Substitutions in a nanobody directed at a Gemmatimonadota arylesterase

The target was an arylesterase from Gemmatimonadota: MRQMLKGMSLLVAVSACGQAAQTDSRAAGETRASTDAAAPAPGSDRTILFIGTSLTAGLGLEPEQSYPALIQERINSAELSYRVVNAGVSGETSAGALGRLAWLLRQPMDIVVIETGANDGLRALSVNTMRANIDSIITRVKKAHPAARIVLVGMEAPTNLGVRYTGRFREVYPDLAEEHDVTLVPFLLDGVAAQPALNQGDGVHPNEAGARILADNVWKVLRPLLR

The starting nanobody, numbered sequentially along its chain, was: QVQLQESGGGLVQAGGSLRLSCTYSGQISSIFIMGWFRQAPGKERETVATIDSYDGSTQYADAVKGRFTISRDNAKDTVYLEMNSLKPEDTAVYYCASSGFDPDLGLIINWGQGTQVTVSS

This is the structural model for those sequences.
Amino acid sequence: MRQMLKGMSLLVAVSACGQAAQTDSRAAGETRASTDAAAPAPGSDRTILFIGTSLTAGLGLEPEQSYPALIQERINSAELSYRVVNAGVSGETSAGALGRLAWLLRQPMDIVVIETGANDGLRALSVNTMRANIDSIITRVKKAHPAARIVLVGMEAPTNLGVRYTGRFREVYPDLAEEHDVTLVPFLLDGVAAQPALNQGDGVHPNEAGARILADNVWKVLRPLLR
Amino acid sequence: QVQLQESGGGLVQAGGSLRLSCTYSGQISSIFIMGWFRQAPGKERETVATIDSYDGSTQYADAVKGRFTISRDNAKDTVYLEMNSLKPEDTAVYYCASSGFDPDLGLIINWGQGTQVTVSS
């Protein structure tokens, strides 16, 4: 227990250090749509918001080593105009993600990547409740940002919770992706889970090499959505 | 590996209190979440309370909120469940558990042997 706290110094509150005020706190009432917009609008690369757990936050890694940061590098290399926002929170359950969603929705988002549920599984929480929370996250994103594209990231539960639990858990993601017609990453940790060479000393959080594979798993789904 | 050793179960009258304890040892660096679970006869095992090892945040089942408290003493490598205002519906085997990594099975929950709590009316 004590050793696990040592690497947790990075409060990955990629908060809205946003944009909110800077661009143009000018004349009263001036909005983004009103003035200098070119395509894309001034001061606004398109935004990809990553809502997630410690896996998205990059627990135990430098910020630039997280898979969302690696995706930003690929975006830059492809000369695309998207800005990655990492909103990962270590330890967060689906209920936690839903609870902070209203705050996150206050910023622009063109693509939202939703990675949650792993901590529900670690706590053996109700799969039905997790599903309802993720369903609500998707519904609220669609309501607040109807033009945004949504990518749902699949996860798996601890293996010894029984086939009923683990099967129900796994199926939440493709079921919701189909129900809401959103894009699915089938399994974030594909090719990384249970591989000691690709994980840190705890066996479950990716190291630098594992993080590159997470980025690959997401990129292959995300890249076709970028213009 | 993580080893879990539970104590504190027993028979108590409705309205009474019990304190369960769980000491953990072994490969502690693999523990992300500690928790208490319970299983009543004929029912599935359910989460009672959990505590996050990084920031100490807790979660509770609705049926026990306000009556049960999970806490952790890092100096003793022990997790507690303080159970107050016990009801007959709280009768179950209570399990201490930790989320851990198994080299062969991947991410699993390690379970204690369980301790019986019986609440008589």

All structures were modelled and all effects on binding were predicted from them, not measured.

The first candidate changed phenylalanine 32 to isoleucine (CDR1), aspartate 52 to glycine (CDR2) and isoleucine 109 to valine (CDR3). On the target, Phe32 had contacted Asp202 and Val204, Asp52 had grazed Arg123, and Ile109 had engaged Pro158, Asn160 and Leu161. The candidate scored far above the start and became the running best. The new residues kept these partners, but the pose shifted: binder Tyr54 reached target His205, and binder Ser57 hydrogen-bonded to target Arg123. The repositioning may explain the gain, though no single substitution could be credited.

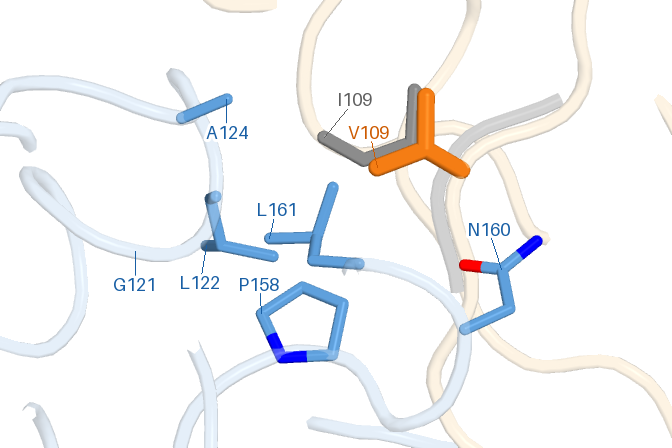
Isoleucine 109 to valine near target Pro158, Asn160 and Leu161, with the old side chain gray, the new one orange and target residues blue. In every panel, a dashed line is a polar contact in that particular model; the text counts only contacts that most of the models share.

Next came serine 30 to tyrosine, at a CDR1 position that only brushed target Asp202. This was predicted to improve binding and was carried forward. The ring lay against Asp202, probably covering surface that serine was too short to reach.

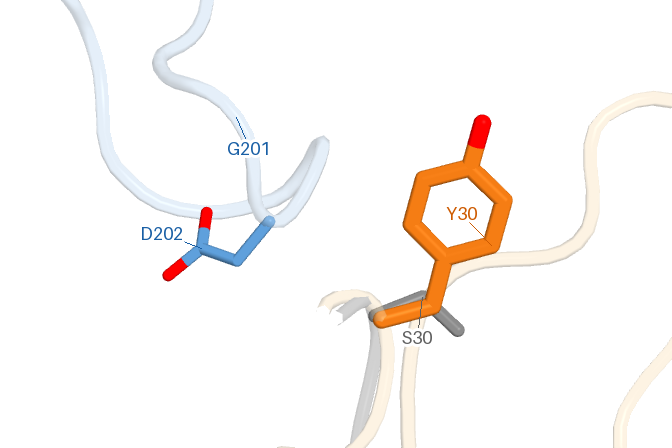
Serine 30 to tyrosine near target Gly201 and Asp202.

The third candidate combined tyrosine 30 to histidine, isoleucine 32 to valine, isoleucine 33 to leucine and tyrosine 54 to tryptophan. The old CDR1 residues together contacted target Leu122, Arg123, Asp202 and Val204, while Tyr54 touched target Leu59 and His205 and hydrogen-bonded to Asp202. It scored below the running best. The CDR1 contacts persisted, but Trp54 lay against target Leu59 and Gly60, without the His205 contact or the hydrogen bond. Loss of the tyrosine hydroxyl may have contributed.

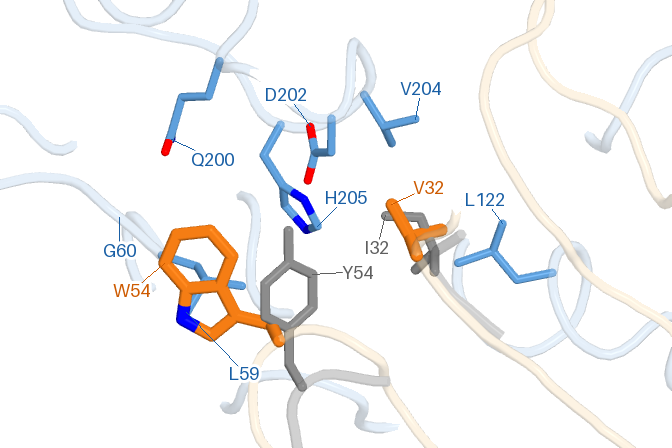
Tyrosine 54 to tryptophan and isoleucine 32 to valine near target Leu59, Asp202 and Val204.

Isoleucine 32 to leucine was then tried with serine 57 to histidine and phenylalanine 101 to proline. On the target, Ile32 touched Leu122, Asp202 and Val204, Ser57 bonded to Arg123, and Phe101 of CDR3 covered Ala194, Pro196 and Gly203. The combination was predicted to be highly damaging. Leu32 kept its partners and His57 bonded through its backbone, but Pro101 reached only Gly203, and binder Tyr54 left target Leu59 and His205. Reduced aromatic packing was a plausible cause.

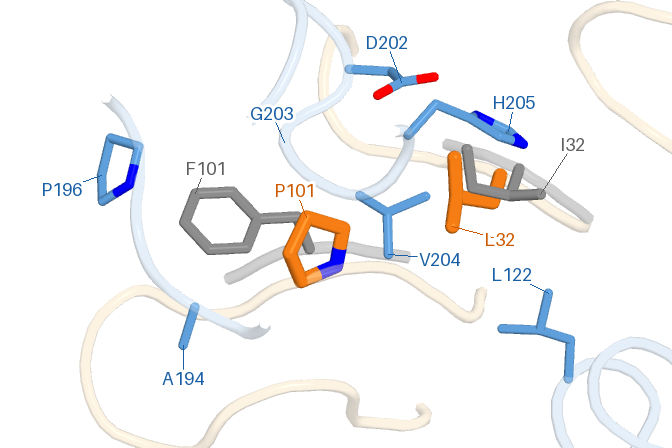
Isoleucine 32 to leucine and phenylalanine 101 to proline near target Leu122, Ala194 and Gly203.

A single substitution, isoleucine 33 to glycine, removed a side chain that rested on target Leu122 and Arg123. It was far inferior by the score, and no reliable complex was modelled. Nonpolar bulk here probably anchored the binder, although glycine may also have loosened CDR1.

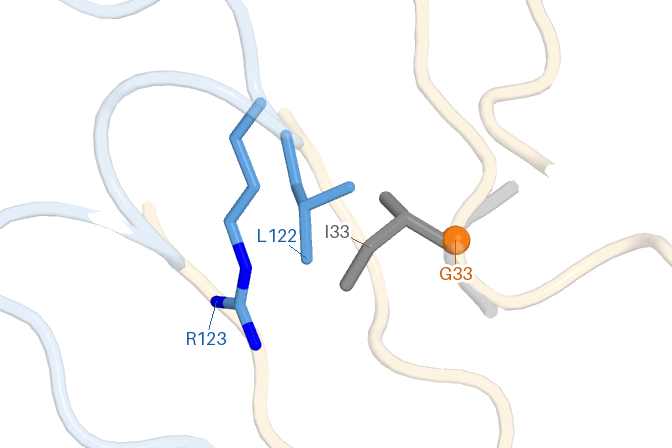
Isoleucine 33 to glycine near target Leu122 and Arg123.

The sixth candidate comprised tyrosine 30 to serine, isoleucine 33 to leucine, glycine 52 to glutamate and valine 109 to isoleucine. On the target, Tyr30 contacted Asp202, Ile33 met Leu122 and Arg123, Gly52 grazed Arg123, and Val109 engaged Pro158, Asn160 and Leu161. It scored above the running best and replaced it. Glu52 formed a salt bridge with Arg123, Ile109 added target Ala124, Leu33 kept both partners, and binder Gln59 bonded to the backbone of target Gly91. Charge pairing may have helped offset the lost Tyr30 packing and Ser57 hydrogen bond, but it was not tested alone.

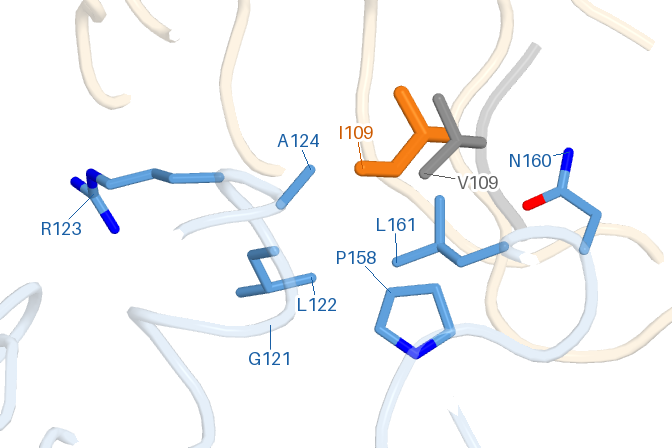
Valine 109 to isoleucine near target Ala124, Pro158 and Leu161.

Serine 29 to glutamate altered a CDR1 residue in glancing contact with target Asp202. It was predicted to be tolerated, scoring about level, and was not adopted. Glu29 only skimmed target Gly201 and Asp202, so its charge probably lay too far out to matter.

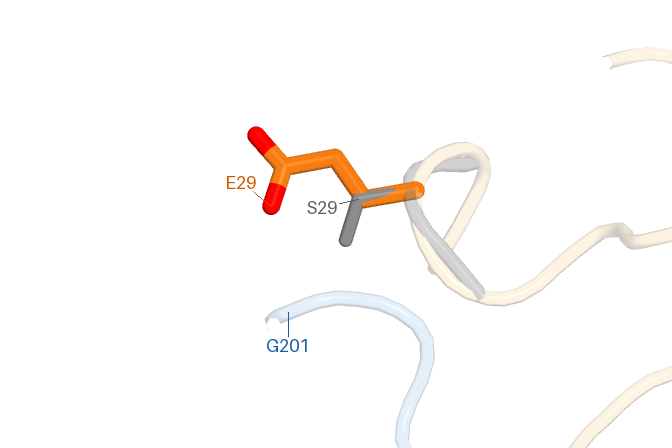
Serine 29 to glutamate near target Gly201.

Serine 29 to alanine followed, together with glycine 100 to leucine and isoleucine 108 to threonine in CDR3. Ser29 grazed target Asp202, Gly100 had no stable partner, and Ile108 rested on target Asn160. The set was predicted to impair binding. Ala29 stayed peripheral, Leu100 found no partner and Thr108 retained Asn160, while binder Ile32 lost target Asp202. The contacts offered no clear explanation.

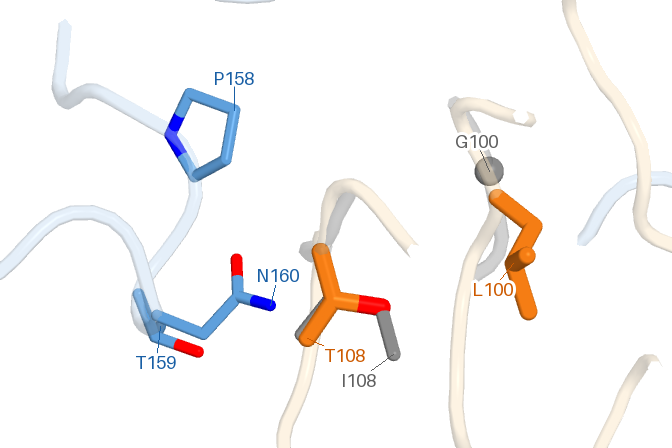
Isoleucine 108 to threonine and glycine 100 to leucine near target Pro158, Thr159 and Asn160.

The ninth candidate changed leucine 33 to glutamate, tyrosine 54 to glutamate and isoleucine 108 to leucine. On the target, Leu33 touched Leu122 and Arg123, Tyr54 touched Leu59, and Ile108 touched Asn160. It fell far below the running best in score and gave no dependable pose. Placing carboxylates against target leucines was probably costly, even with Arg123 nearby.

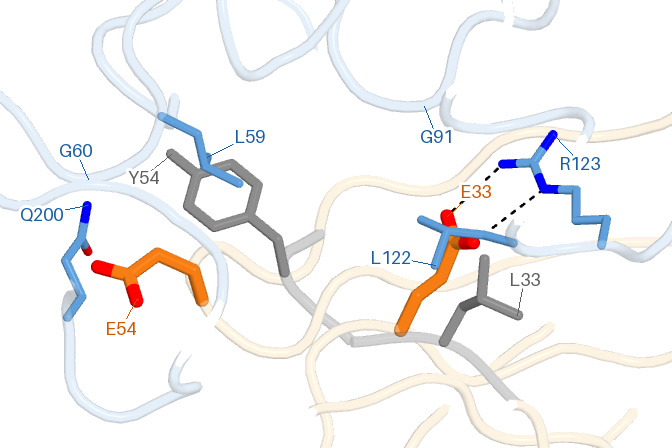
Tyrosine 54 to glutamate and leucine 33 to glutamate near target Leu59, Leu122 and Arg123.

Another candidate joined isoleucine 32 to phenylalanine, leucine 33 to isoleucine, serine 99 to alanine and isoleucine 108 to leucine. Ile32, Leu33 and Ser99 all contacted target Leu122, with Ser99 of CDR3 hydrogen-bonding to its backbone, and Ile108 met target Asn160. Binding was predicted to be severely impaired, and the pose was unresolved. Phe32 and Ile33 had both been accommodated in the starting design, so suspicion fell on the missing serine hydroxyl, Leu108 or the combination.

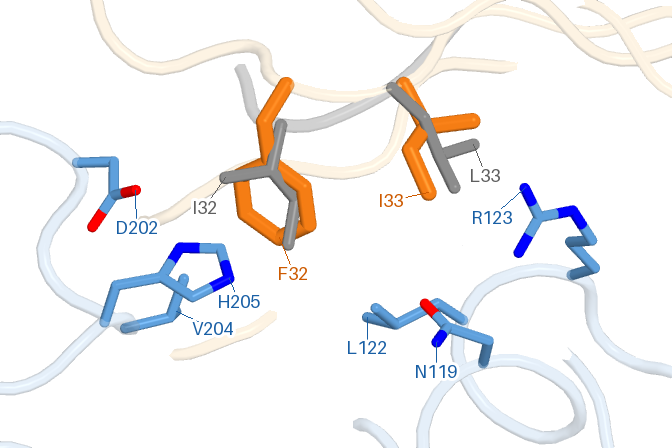
Isoleucine 32 to phenylalanine and leucine 33 to isoleucine near target Leu122, Arg123 and Val204.

Serine 30 to aspartate was combined with isoleucine 32 to leucine, glutamine 59 to leucine and glycine 100 to isoleucine. On the target, Ser30 grazed Asp202, Ile32 spanned Leu122, Asp202 and Val204, and Gln59 bonded to Gly91; Gly100 had no lasting contact. The result was much inferior by the score. Asp30 only brushed target Gly201, Leu59 lacked the hydrogen bond, and Ile100 gained nothing. Both Leu32 and binder Ser99 lost their packing against target Leu122, a likely contributor.

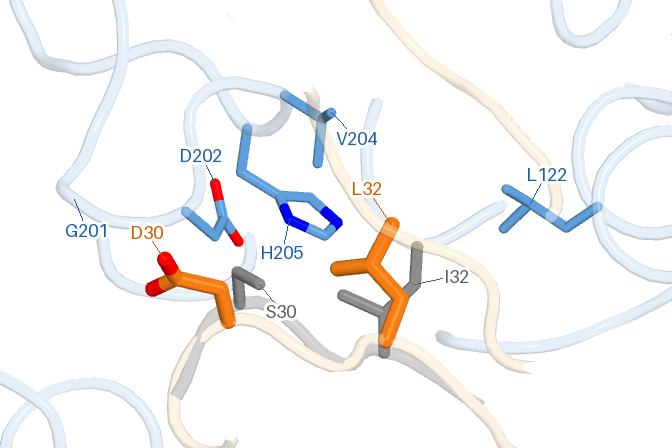
Isoleucine 32 to leucine and serine 30 to aspartate near target Leu122, Gly201 and Asp202, with the old binder laid onto the new pose.

Glutamine 59 to glycine removed the CDR2 side chain that bonded to the backbone of target Gly91. The score was essentially unchanged, and the running best stood. Gly59 made no stable contact and binder Thr50 lost its bond to target Arg123, while binder Tyr54 gained one to the backbone of target Ser90. The Gly91 bond thus appeared dispensable or replaceable.

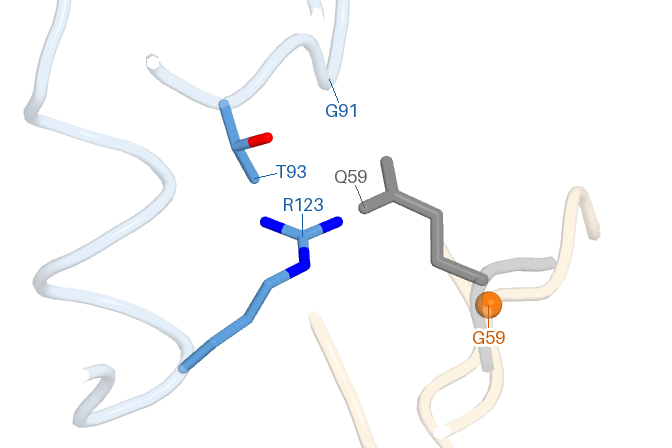
Glutamine 59 to glycine near target Gly91, Thr93 and Arg123.

Isoleucine 32 to alanine shortened the residue spanning target Leu122, Asp202 and Val204. This candidate scored far below the running best. Ala32 retained only Asp202, and binder Ser99 lost its hydrogen bond to Leu122. A methyl group was probably too small to bridge the two hydrophobic target side chains.

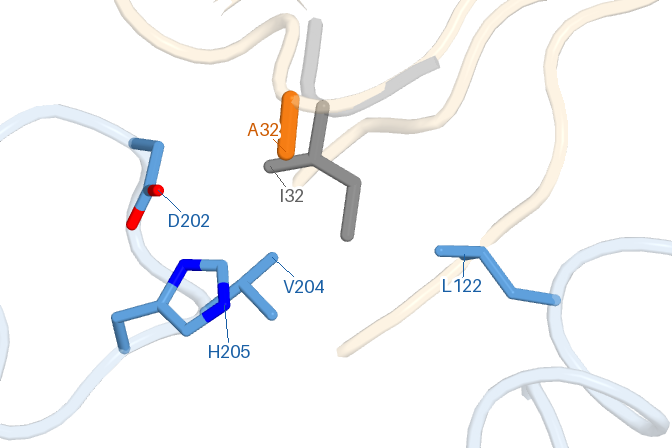
Isoleucine 32 to alanine near target Leu122, Asp202 and Val204.

Leucine 33 to asparagine, tyrosine 54 to glutamine and isoleucine 108 to leucine were tested together. The old residues contacted target Leu122 and Arg123, Leu59, and Asn160, respectively. The trio was predicted to be very damaging and yielded no credible pose. Neutral amides fared as poorly as the earlier glutamates, suggesting that lost nonpolar packing mattered beyond charge, although both candidates also carried Leu108.

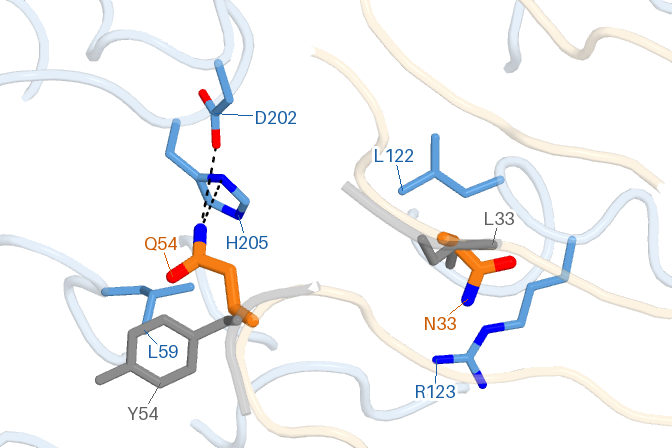
Tyrosine 54 to glutamine and leucine 33 to asparagine near target Leu59, Leu122 and Arg123.

The next candidate changed glutamate 52 to aspartate, tyrosine 54 to arginine, phenylalanine 101 to tyrosine and leucine 107 to threonine. On the target, Glu52 paired with Arg123, Tyr54 met Leu59, and Phe101 covered Ala194 and Gly203. Leu107 of CDR3 lay against target Leu122 and Pro158 and bonded through its backbone to Thr159. The score was far below that of the running best, with no trustworthy pose. A shorter acid and more polar residues at nonpolar contacts could each have contributed.

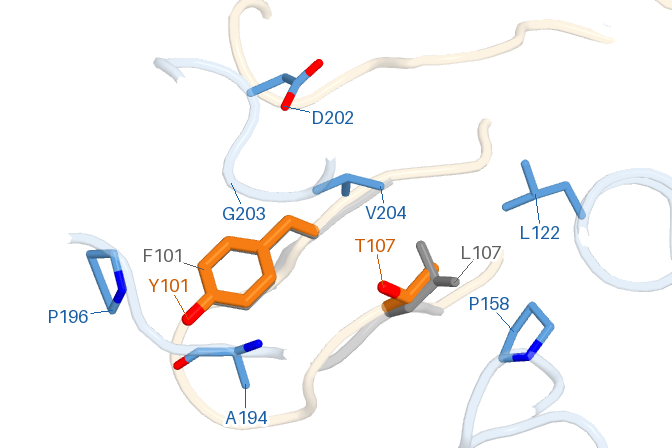
Leucine 107 to threonine and phenylalanine 101 to tyrosine near target Leu122, Pro158 and Ala194, with the variant laid onto the earlier design's pose.

Leucine 33 to aspartate was tried with glycine 100 to isoleucine and phenylalanine 101 to tyrosine. Leu33 rested on target Leu122 and Arg123, Gly100 lacked a regular partner, and Phe101 contacted target Ala194 and Gly203. These substitutions were predicted to impair binding greatly, and the binder could not be placed reliably. This again fitted a need for a nonpolar residue 33, though the CDR3 changes may have shared the cost.

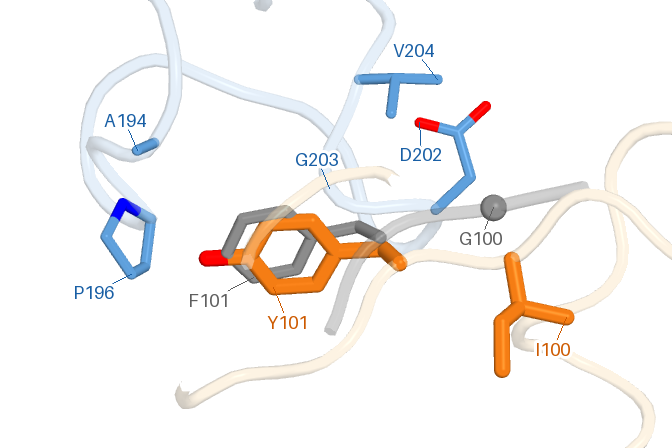
Phenylalanine 101 to tyrosine and glycine 100 to isoleucine near target Ala194, Pro196 and Gly203.

The sixth candidate was the best overall and scored far above the start, with a confidently modelled interface. Its net substitutions were phenylalanine 32 to isoleucine, isoleucine 33 to leucine and aspartate 52 to glutamate.

Its sequence was: QVQLQESGGGLVQAGGSLRLSCTYSGQISSIILMGWFRQAPGKERETVATIESYDGSTQYADAVKGRFTISRDNAKDTVYLEMNSLKPEDTAVYYCASSGFDPDLGLIINWGQGTQVTVSS

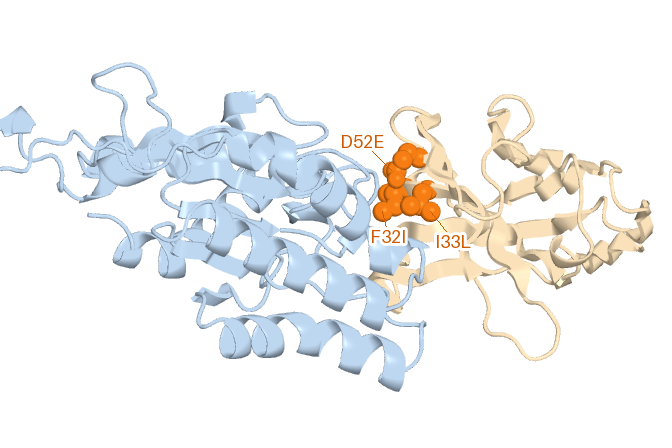
The final complex, with the target pale blue, the binder pale orange and side chains that differ from the start as orange spheres.

The predictions favored a binder built around target Leu122 and Arg123. The clearest preferences, backed by single substitutions, were for aliphatic bulk at binder positions 32 and 33: isoleucine at 32 to span target Leu122 and Val204, and leucine or isoleucine at 33. Around target Arg123, the best design placed Glu52 for a salt bridge, Thr47 and Thr50 for hydrogen bonds, and Phe37 for packing.

Less directly, the predictions favored keeping the binder's aromatic Tyr54 on target Leu59 and Phe101 on target Ala194 and Gly203, along with the Ser99 hydroxyl at the backbone of target Leu122. They also supported the aliphatic binder residues 107 to 109, which packed along target Pro158 to Leu161 and formed backbone hydrogen bonds there. Binder positions 29 and 59 each tolerated a change, and tyrosine at 30 was advantageous in an earlier background. The predictions argued against a very small residue at binder position 32 or 33 and, from combined substitutions only, against polar or charged replacements at 33 and 54, bulk at 100 and leucine at 108.